# Side-chain swaps in an antibody Fv against a DUF3253 protein

The target is a DUF3253 domain-containing protein from Pseudomonadota, possibly a single domain of it.

Target sequence: MTSTRYVERILELLAQRDSGKPICPSEVLPVEERKDKVKMEEVREAARGLERKGEIEITQKGRAVDPKSIKGPIRLRLKK

Starting Fv, with heavy (H:) and light (L:) chains each numbered sequentially and target residues left unprefixed: VH: QVQLQQPGAELVKPGASVKLSCKASGYTLTGDWIHWVKQRPGRGLEWIGRIIPGGVFIKYNEKFKSKATLTVDKPSSTAYMQLSSLTSEDSAVYYCARLLVSTDFVLDYWGQGTTVTVSS VL: QAVVTQESALTTSPGETVTLTCRSSTGAITDDHLPNWVQEKPDHLFTGLIGGTSYRAPGVPARFSGSLIGNKAALTITGAQTEDEAIYFCALITDTYTVFGGGTKLTVL

The two are predicted to dock like this:
């Protein structure tokens, strides 16, 4: 998938998630592709693009974080 | 069977507003974008905007930002477009269409269109 | 703002292969533009055929295929049928905009 496809997948998943619950970036990919580091980084890049536009938040342990300083697992959620 | 149901016609006066509906049936209005498109004779198709169910994400063509307002009522599976300050330039057929994200981004189902006539 | 250009009209015959094209004023059309093809038949009957460059919507006949050819998106009808006479619109979809081409009227004689 291209970056537009990952952007659209993120938005679809977040819109379907009840109560504004977060998603993991790996949920954007089919299970068999989740070990692909190149594709996972493309998903994270799409998420950072959405966050820069103010459309989503990138969080770690339930807290919004600066995407440039993140180490370890992240979650994506609706802004609010 | 998936359908997007739109009223056939609306006759409105200049300066008024109209709220057009697009009722989804045969599936639950979740996750997929509903696009709104304007068609005038000889002018092809103009994209107005798109809204994802729940109304949490909305995108507008800049040309239509002051004209159109998109909303969704998830319980009734109905998307809406309100057109404000109507003029004769707003006389057109307005379609809703589903962008199916899960199967690689196809505008698969279209409503039959609502013909809006702005008449003094 | 991108302008999407299509052939105004094309004529073909039953059984022939015909290719409709779609060009963007801003440059090459890529997979990231999610090229779509939509068919309009009389009385405003719109049906999506192709999305994401080449994905055929369920129920769309296999004679319809989508591709990228050079800098353009293309819809190819292999073995055109008389019922394929219609107007065909190309659309480009990005995360910021959607834009339709002017449409191609296909005549099948």

All structures and outcomes here are computed from models of the binding interface, not measured.

## H:Thr103→Arg

The first variant makes the swap H:Thr103→Arg in CDR-H3, where the threonine only grazes the target's Arg9. Relative to the starting design, it is predicted to bind about the same.

The arginine finds no stable partner, and the backbone hydrogen bond from L:Asp31 to Arg5 drops out. This position seems to contribute little with either side chain. The starting sequence remains the working design.

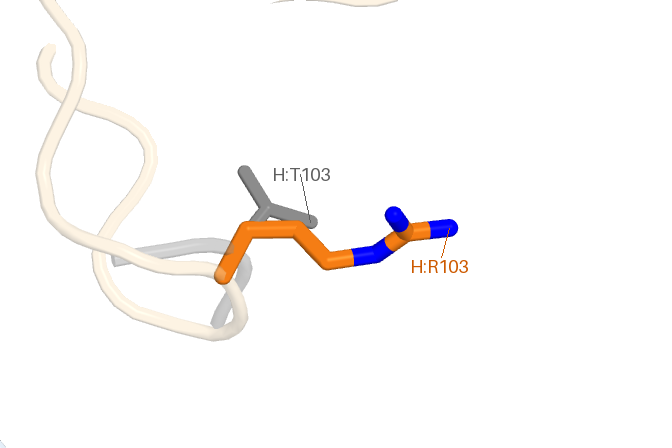
H:Thr103→Arg, with the old side chain in gray and the new one in orange; target residues are blue in these close-ups, but none is near enough to appear here. Only one of the repeated predictions is pictured each time, with dashes for its possible hydrogen bonds; the text counts only contacts that most of the models share.

## H:Phe57→Met

H:Phe57→Met replaces a CDR-H2 ring that lies against Leu11, Leu14 and Leu78. The variant is predicted to bind the target more loosely.

Methionine keeps Leu11 and reaches Glu55 but lets go of the other leucines, while L:Asp32 picks up contact with Ser3. A broad, rigid ring probably covers this hydrophobic patch better than a thin, flexible chain. The phenylalanine stays.

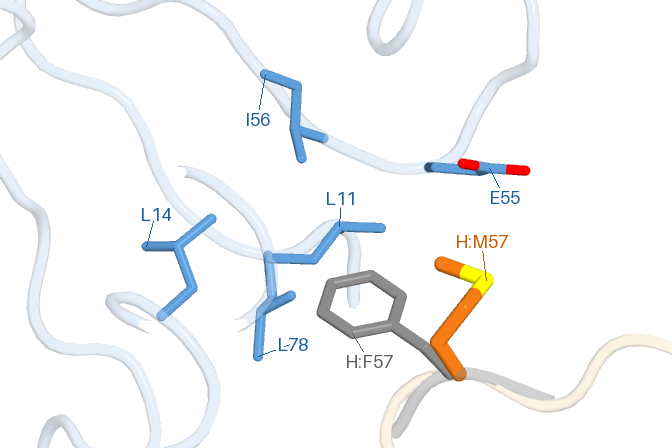
H:Phe57→Met beside target Leu11, Leu14, Glu55, Ile56 and Leu78.

## H:Val101→Glu and L:Asp95→His

H:Val101, in CDR-H3, rests against Glu8 and Glu12, and L:Asp95, in CDR-L3, forms a salt bridge with Lys53. Together, H:Val101→Glu and L:Asp95→His are a predicted loss for binding.

The complex cannot be modelled reliably, so there are no new contacts to read. Either swap could be responsible: one brings a carboxylate toward acidic neighbours, and the other takes away the lysine's counter-charge. Neither is kept.

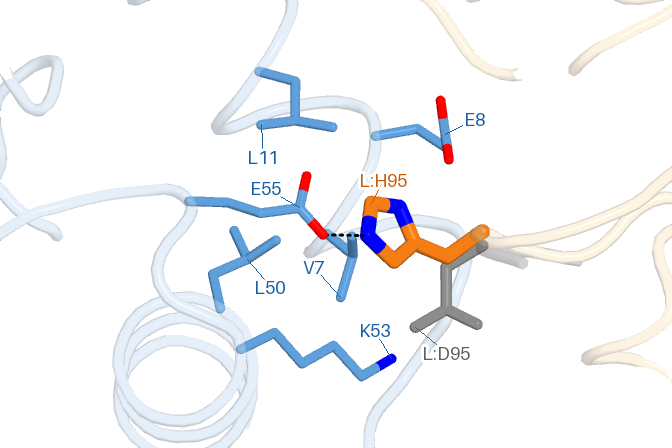
L:Asp95→His with nearby target residues, including Val7, Glu8, Lys53 and Glu55.

## H:Phe105→Ile

H:Phe105→Ile changes a CDR-H3 residue that leans on Arg5, Glu8 and Arg9 of the target helix. Carrying it, the binder is expected to attach more firmly.

Isoleucine still meets Arg5 and Glu8 but no longer Arg9, and L:Asp31 loses its backbone hydrogen bond to Arg5. Those losses do not explain an improvement. Perhaps a compact, branched side chain lets the loop settle more comfortably against the helix. This becomes the working design.

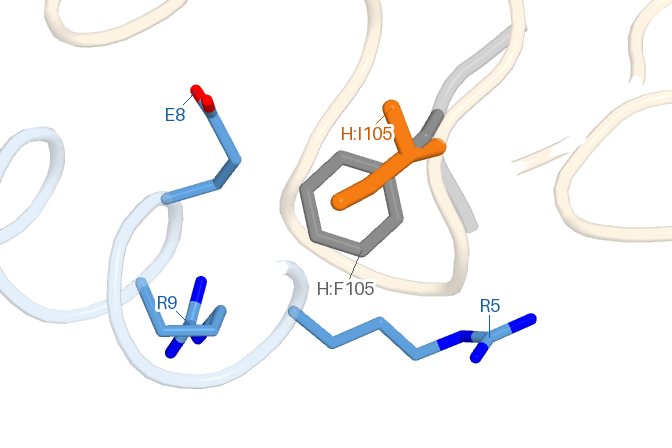
H:Phe105→Ile with target Arg5, Glu8 and Arg9.

## L:Thr96→Glu

In CDR-L3, L:Thr96→Glu alters a residue that just brushes Lys53. Relative to the working design, the variant is modelled as binding about equally well.

The glutamate forms a salt bridge with Lys53 but also comes close to Glu55, so attraction and repulsion may roughly cancel. The working design is unchanged.

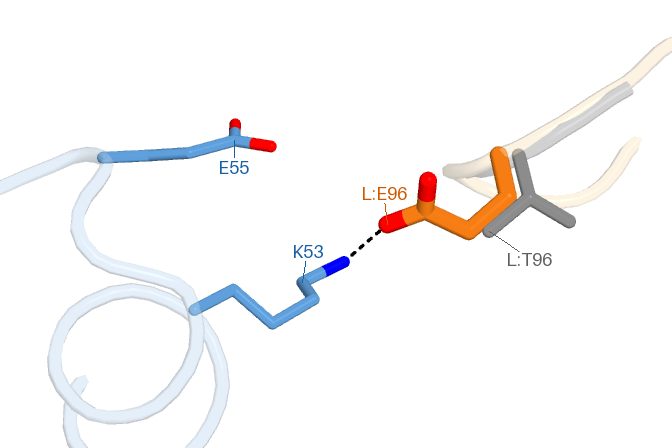
L:Thr96→Glu near target Lys53 and Glu55.

## H:Asp104→Tyr

H:Asp104→Tyr replaces the CDR-H3 aspartate that is salt-bridged to Arg5. This binder is predicted to hold the target far more loosely.

No trustworthy pose emerges. Tyrosine removes the negative charge and adds considerable bulk, and either could unsettle the way the antibody receives Arg5. The aspartate is retained.

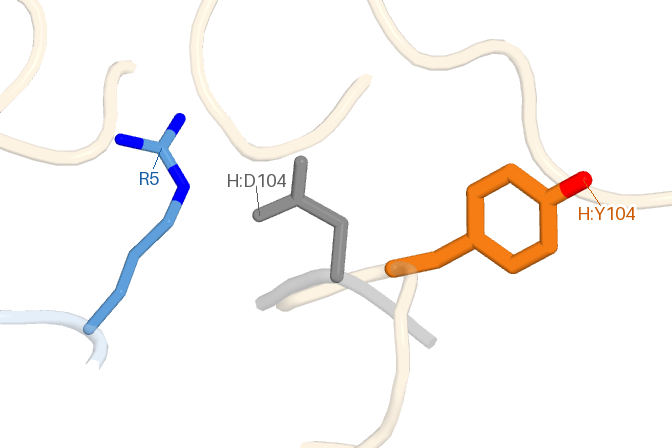
H:Asp104→Tyr beside target Arg5, with the variant superimposed on the earlier design's pose.

## H:Asp104→Asn and L:Gly52→Asp

This variant pairs H:Asp104→Asn, at the same salt bridge, with L:Gly52→Asp in CDR-L2, where the glycine backbone hydrogen-bonds to Arg5. The combination is a computed loss for binding.

L:Asp52 does form a salt bridge with Arg5, but H:Asn104 hardly reaches it. The arginine also loses its packing against L:Leu34 and the salt bridge that L:Asp31 makes in the working design. The swaps cannot be judged separately, but the placement of charge around Arg5 appears to matter as well as the total. Both are dropped.

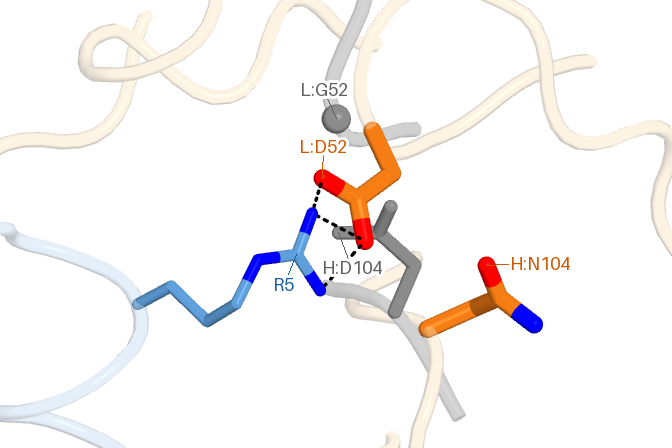
L:Gly52→Asp and H:Asp104→Asn around target Arg5.

## H:Gly31→Ser

H:Gly31→Ser adds a small polar side chain in CDR-H1, where the glycine makes only glancing contact with Glu12 and Gln16. With it, the binder is expected to attach about as firmly as before.

Serine hydrogen-bonds to Glu12 and Gln16 and sits against the glutamine, while H:Ile105 slips off Arg5. Hydrogen bonds between exposed polar groups often do little more than replace bonds to water, which may be the case here. The working design keeps glycine.

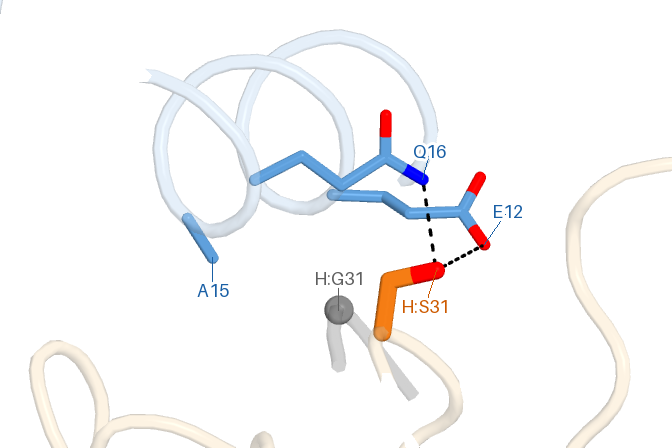
H:Gly31→Ser facing target Glu12, Ala15 and Gln16.

## H:Trp33→Phe

H:Trp33, in CDR-H1, hydrogen-bonds to Glu8 and lies against Leu11. Relative to the working design, H:Trp33→Phe is predicted to bind worse.

Phenylalanine preserves the leucine contact but lacks the indole NH needed for Glu8. The backbones of H:Val101 and H:Thr103 gain hydrogen bonds to Arg9, while H:Val56 leaves Ala15 and H:Val101 leaves Glu8. Tryptophan likely suits this spot because it serves a carboxylate and a hydrophobic neighbour at once, and it stays.

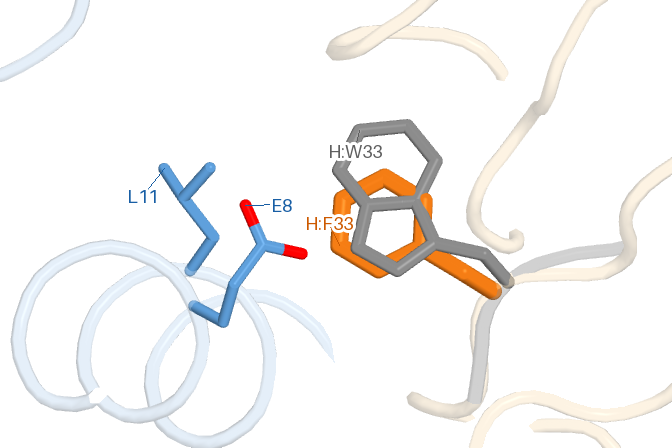
H:Trp33→Phe with target Glu8 and Leu11.

## L:Ala57→Leu

L:Ala57→Leu falls in CDR-L2, at a residue with no consistent target contact. The variant is modelled as binding more tightly.

Leucine makes no consistent contact either, and the only change noted elsewhere is that H:Ile105 comes away from Arg5. The contacts do not account for the result, although an indirect effect on the antibody's own packing is possible. The swap joins H:Ile105 in the working design.

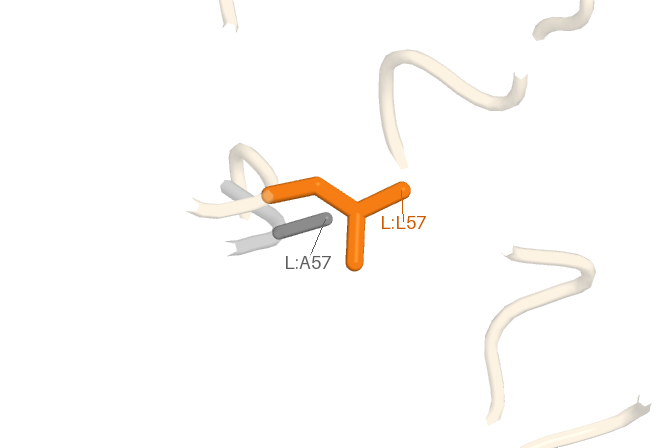
L:Ala57→Leu, with no target residue close enough to be drawn.

## L:Asp31→Asn and L:Ile93→Leu

L:Asp31, in CDR-L1, is salt-bridged to Arg5, and L:Ile93, in CDR-L3, skims Thr4. Combining L:Asp31→Asn with L:Ile93→Leu is predicted to cost binding strength.

The asparagine is left only marginally in touch with Arg5, while the leucine skims Thr4 much as isoleucine does. The missing salt bridge is the more plausible cause, though neither swap is tested alone. The working design stands.

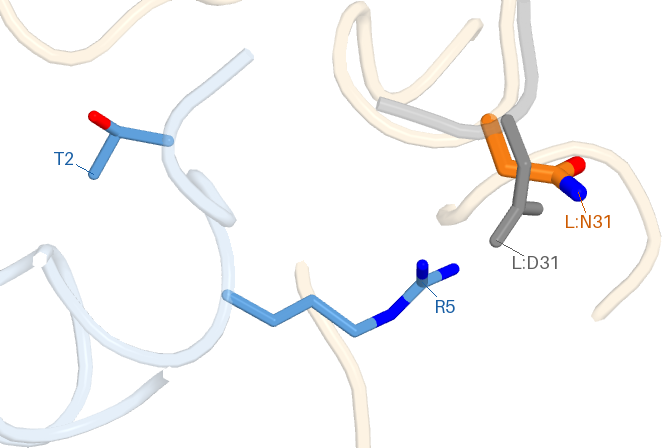
L:Asp31→Asn near target Thr2 and Arg5.

## H:Ser102→Arg and L:Asp32→Leu

H:Ser102→Arg changes a CDR-H3 residue on the fringe of Arg9 and Glu12. L:Asp32→Leu changes a CDR-L1 residue that nestles against Ser3 and Thr4, hydrogen-bonding to the threonine's side chain and backbone. Carrying both, the binder is expected to attach much less firmly.

The arginine pairs with Glu12 but sits near the like-charged Arg9. The leucine retains only its backbone hydrogen bond to Thr4. New packing of H:Asp104 and H:Ile105 against Arg5 does not rescue the variant. Repulsion from Arg9, the loss of a polar grip on the target's N-terminus, or both could be at work. Neither swap goes forward.

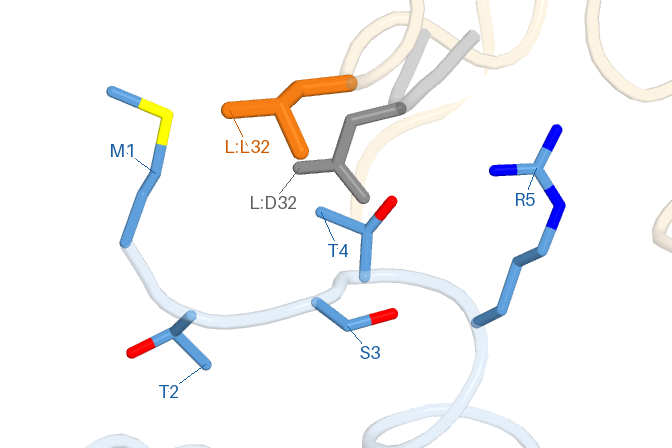
L:Asp32→Leu alongside the target's N-terminus, Met1 through Arg5.

## L:Asp32→Asn and L:Thr96→Glu

Here L:Asp32→Asn, at that same contact with Ser3 and Thr4, is combined with L:Thr96→Glu, at the edge of Lys53. Relative to the working design, the variant is predicted to bind better.

Asparagine keeps the hydrogen bonding to Thr4 and the contact with Ser3, and it also bonds to the backbone of Thr2. Its amide can donate as well as accept, which should suit a stretch of exposed main chain. The glutamate lies along Lys53 and forms a salt bridge with it, still close to Glu55.

L:Thr96→Glu alone made little difference in an earlier background, which points toward the asparagine, but that swap is never isolated and the two may cooperate. Both enter the working design.

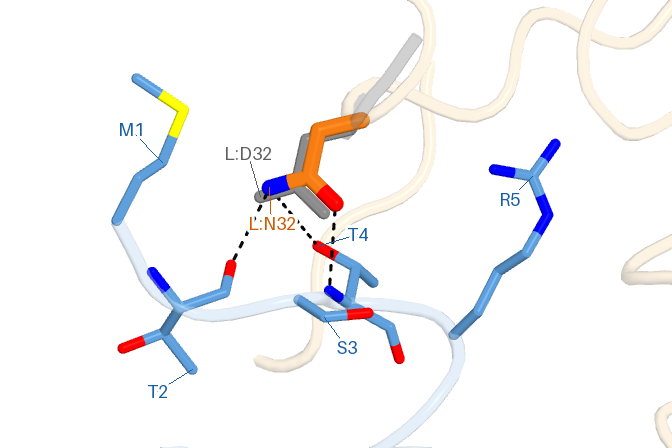
L:Asp32→Asn alongside target Met1, Thr2, Ser3, Thr4 and Arg5.

## H:Gly31→Glu

H:Gly31→Glu returns to the CDR-H1 glycine that lightly meets Glu12 and Gln16. The variant is predicted to hold the target more loosely.

Glutamate makes no better contact with either. H:Ile52 gains contact with Glu12, but H:Val56 leaves Ala15, L:Glu96 stops packing against Lys53, and H:Lys59 moves near that like-charged lysine. A longer side chain may nudge the pose, and another acid is a poor match for Glu12, which already has H:Asp32 nearby. Glycine stays.

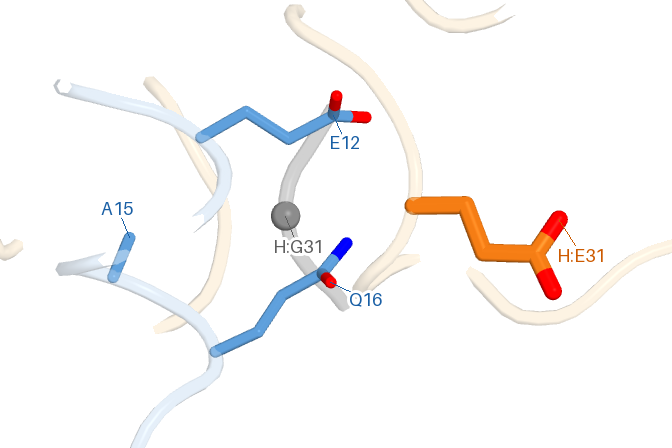
H:Gly31→Glu facing target Glu12, Ala15 and Gln16.

## H:Gly31→Leu

H:Gly31→Leu puts a hydrophobic side chain at the same position beside Glu12 and Gln16. It is a large predicted loss for binding.

The model gives no dependable pose. With serine tolerated and both glutamate and leucine unfavorable, the simplest inference is that this site has room only for something small. The swap is discarded.

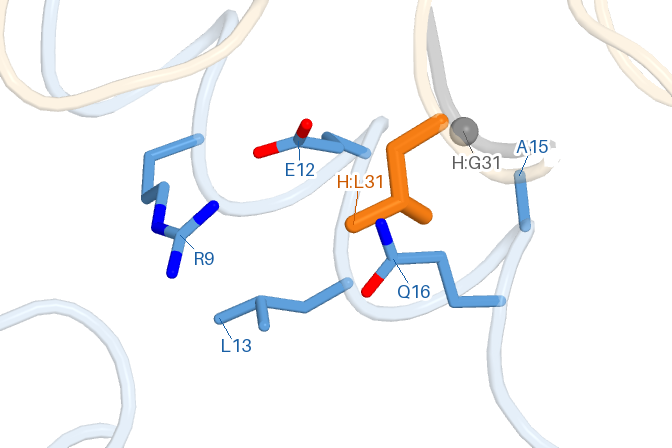
H:Gly31→Leu superimposed on the earlier design's pose, near target Arg9, Glu12, Leu13, Ala15 and Gln16.

## L:Leu34→Trp

L:Leu34→Trp enlarges a CDR-L1 residue tucked against Thr4 and Arg5. Carrying it, the binder is expected to attach far less firmly.

The complex cannot be placed with confidence. An indole is probably too large for the space at the start of the target helix, where it could disturb the neighbouring polar contacts. Leucine remains.

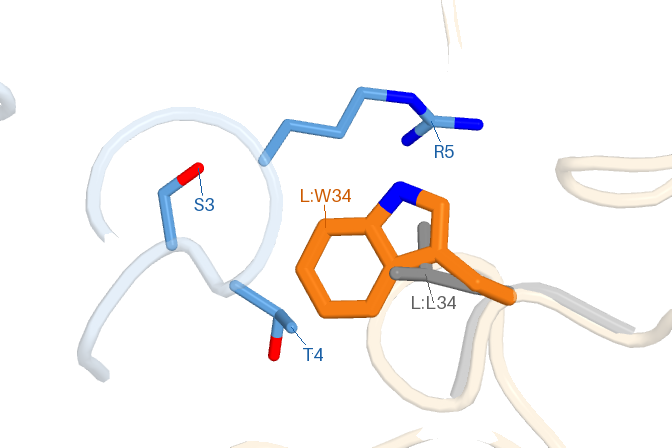
L:Leu34→Trp superimposed on the earlier design's pose, beside target Ser3, Thr4 and Arg5.

## The resulting design

The best design carries H:Phe105→Ile, L:Ala57→Leu, L:Asp32→Asn and L:Thr96→Glu. It is predicted to bind far better than the starting Fv, although confidence in its modelled interface is only moderate.

Its sequence: VH: QVQLQQPGAELVKPGASVKLSCKASGYTLTGDWIHWVKQRPGRGLEWIGRIIPGGVFIKYNEKFKSKATLTVDKPSSTAYMQLSSLTSEDSAVYYCARLLVSTDIVLDYWGQGTTVTVSS VL: QAVVTQESALTTSPGETVTLTCRSSTGAITDNHLPNWVQEKPDHLFTGLIGGTSYRLPGVPARFSGSLIGNKAALTITGAQTEDEAIYFCALITDEYTVFGGGTKLTVL

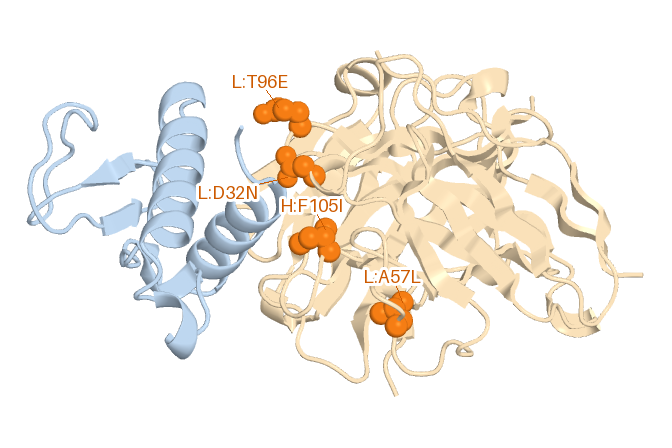
The whole final complex, with the target in pale blue, the binder in pale orange and the side chains that differ from the start as orange spheres.

## What this target wants from a binder

The predictions favor a binder that follows the target's N-terminal helix and surrounds Arg5, with acids at H:104 and L:31, the backbone of L:Gly52, and medium-sized aliphatic residues at L:34 and H:105. At Thr2 to Thr4, they favor a small hydrogen-bonding side chain at L:32, asparagine in the best design.

Further along, Glu8 is met by H:Trp33 and H:Arg50, with H:Val101 resting on the helix. H:Phe57 supplies an aromatic face for the leucine patch, and H:Ile52 and H:Val56 cover Ala15. At the edge, L:Asp95 and L:Glu96 pair with Lys53, and H:Lys59 with Glu55, though only the L:96 position is tested alone. Leucine at L:57 is favored for reasons the contacts leave open.

The models argue against bulk at H:31 and L:34 and against giving up the tryptophan at H:33 or the phenylalanine at H:57. Variants that neutralize the acids around Arg5 or make L:32 hydrophobic also fare worse, though each carries another change too. An added salt bridge or hydrogen bond does not by itself predict tighter binding, particularly when a like charge sits next door.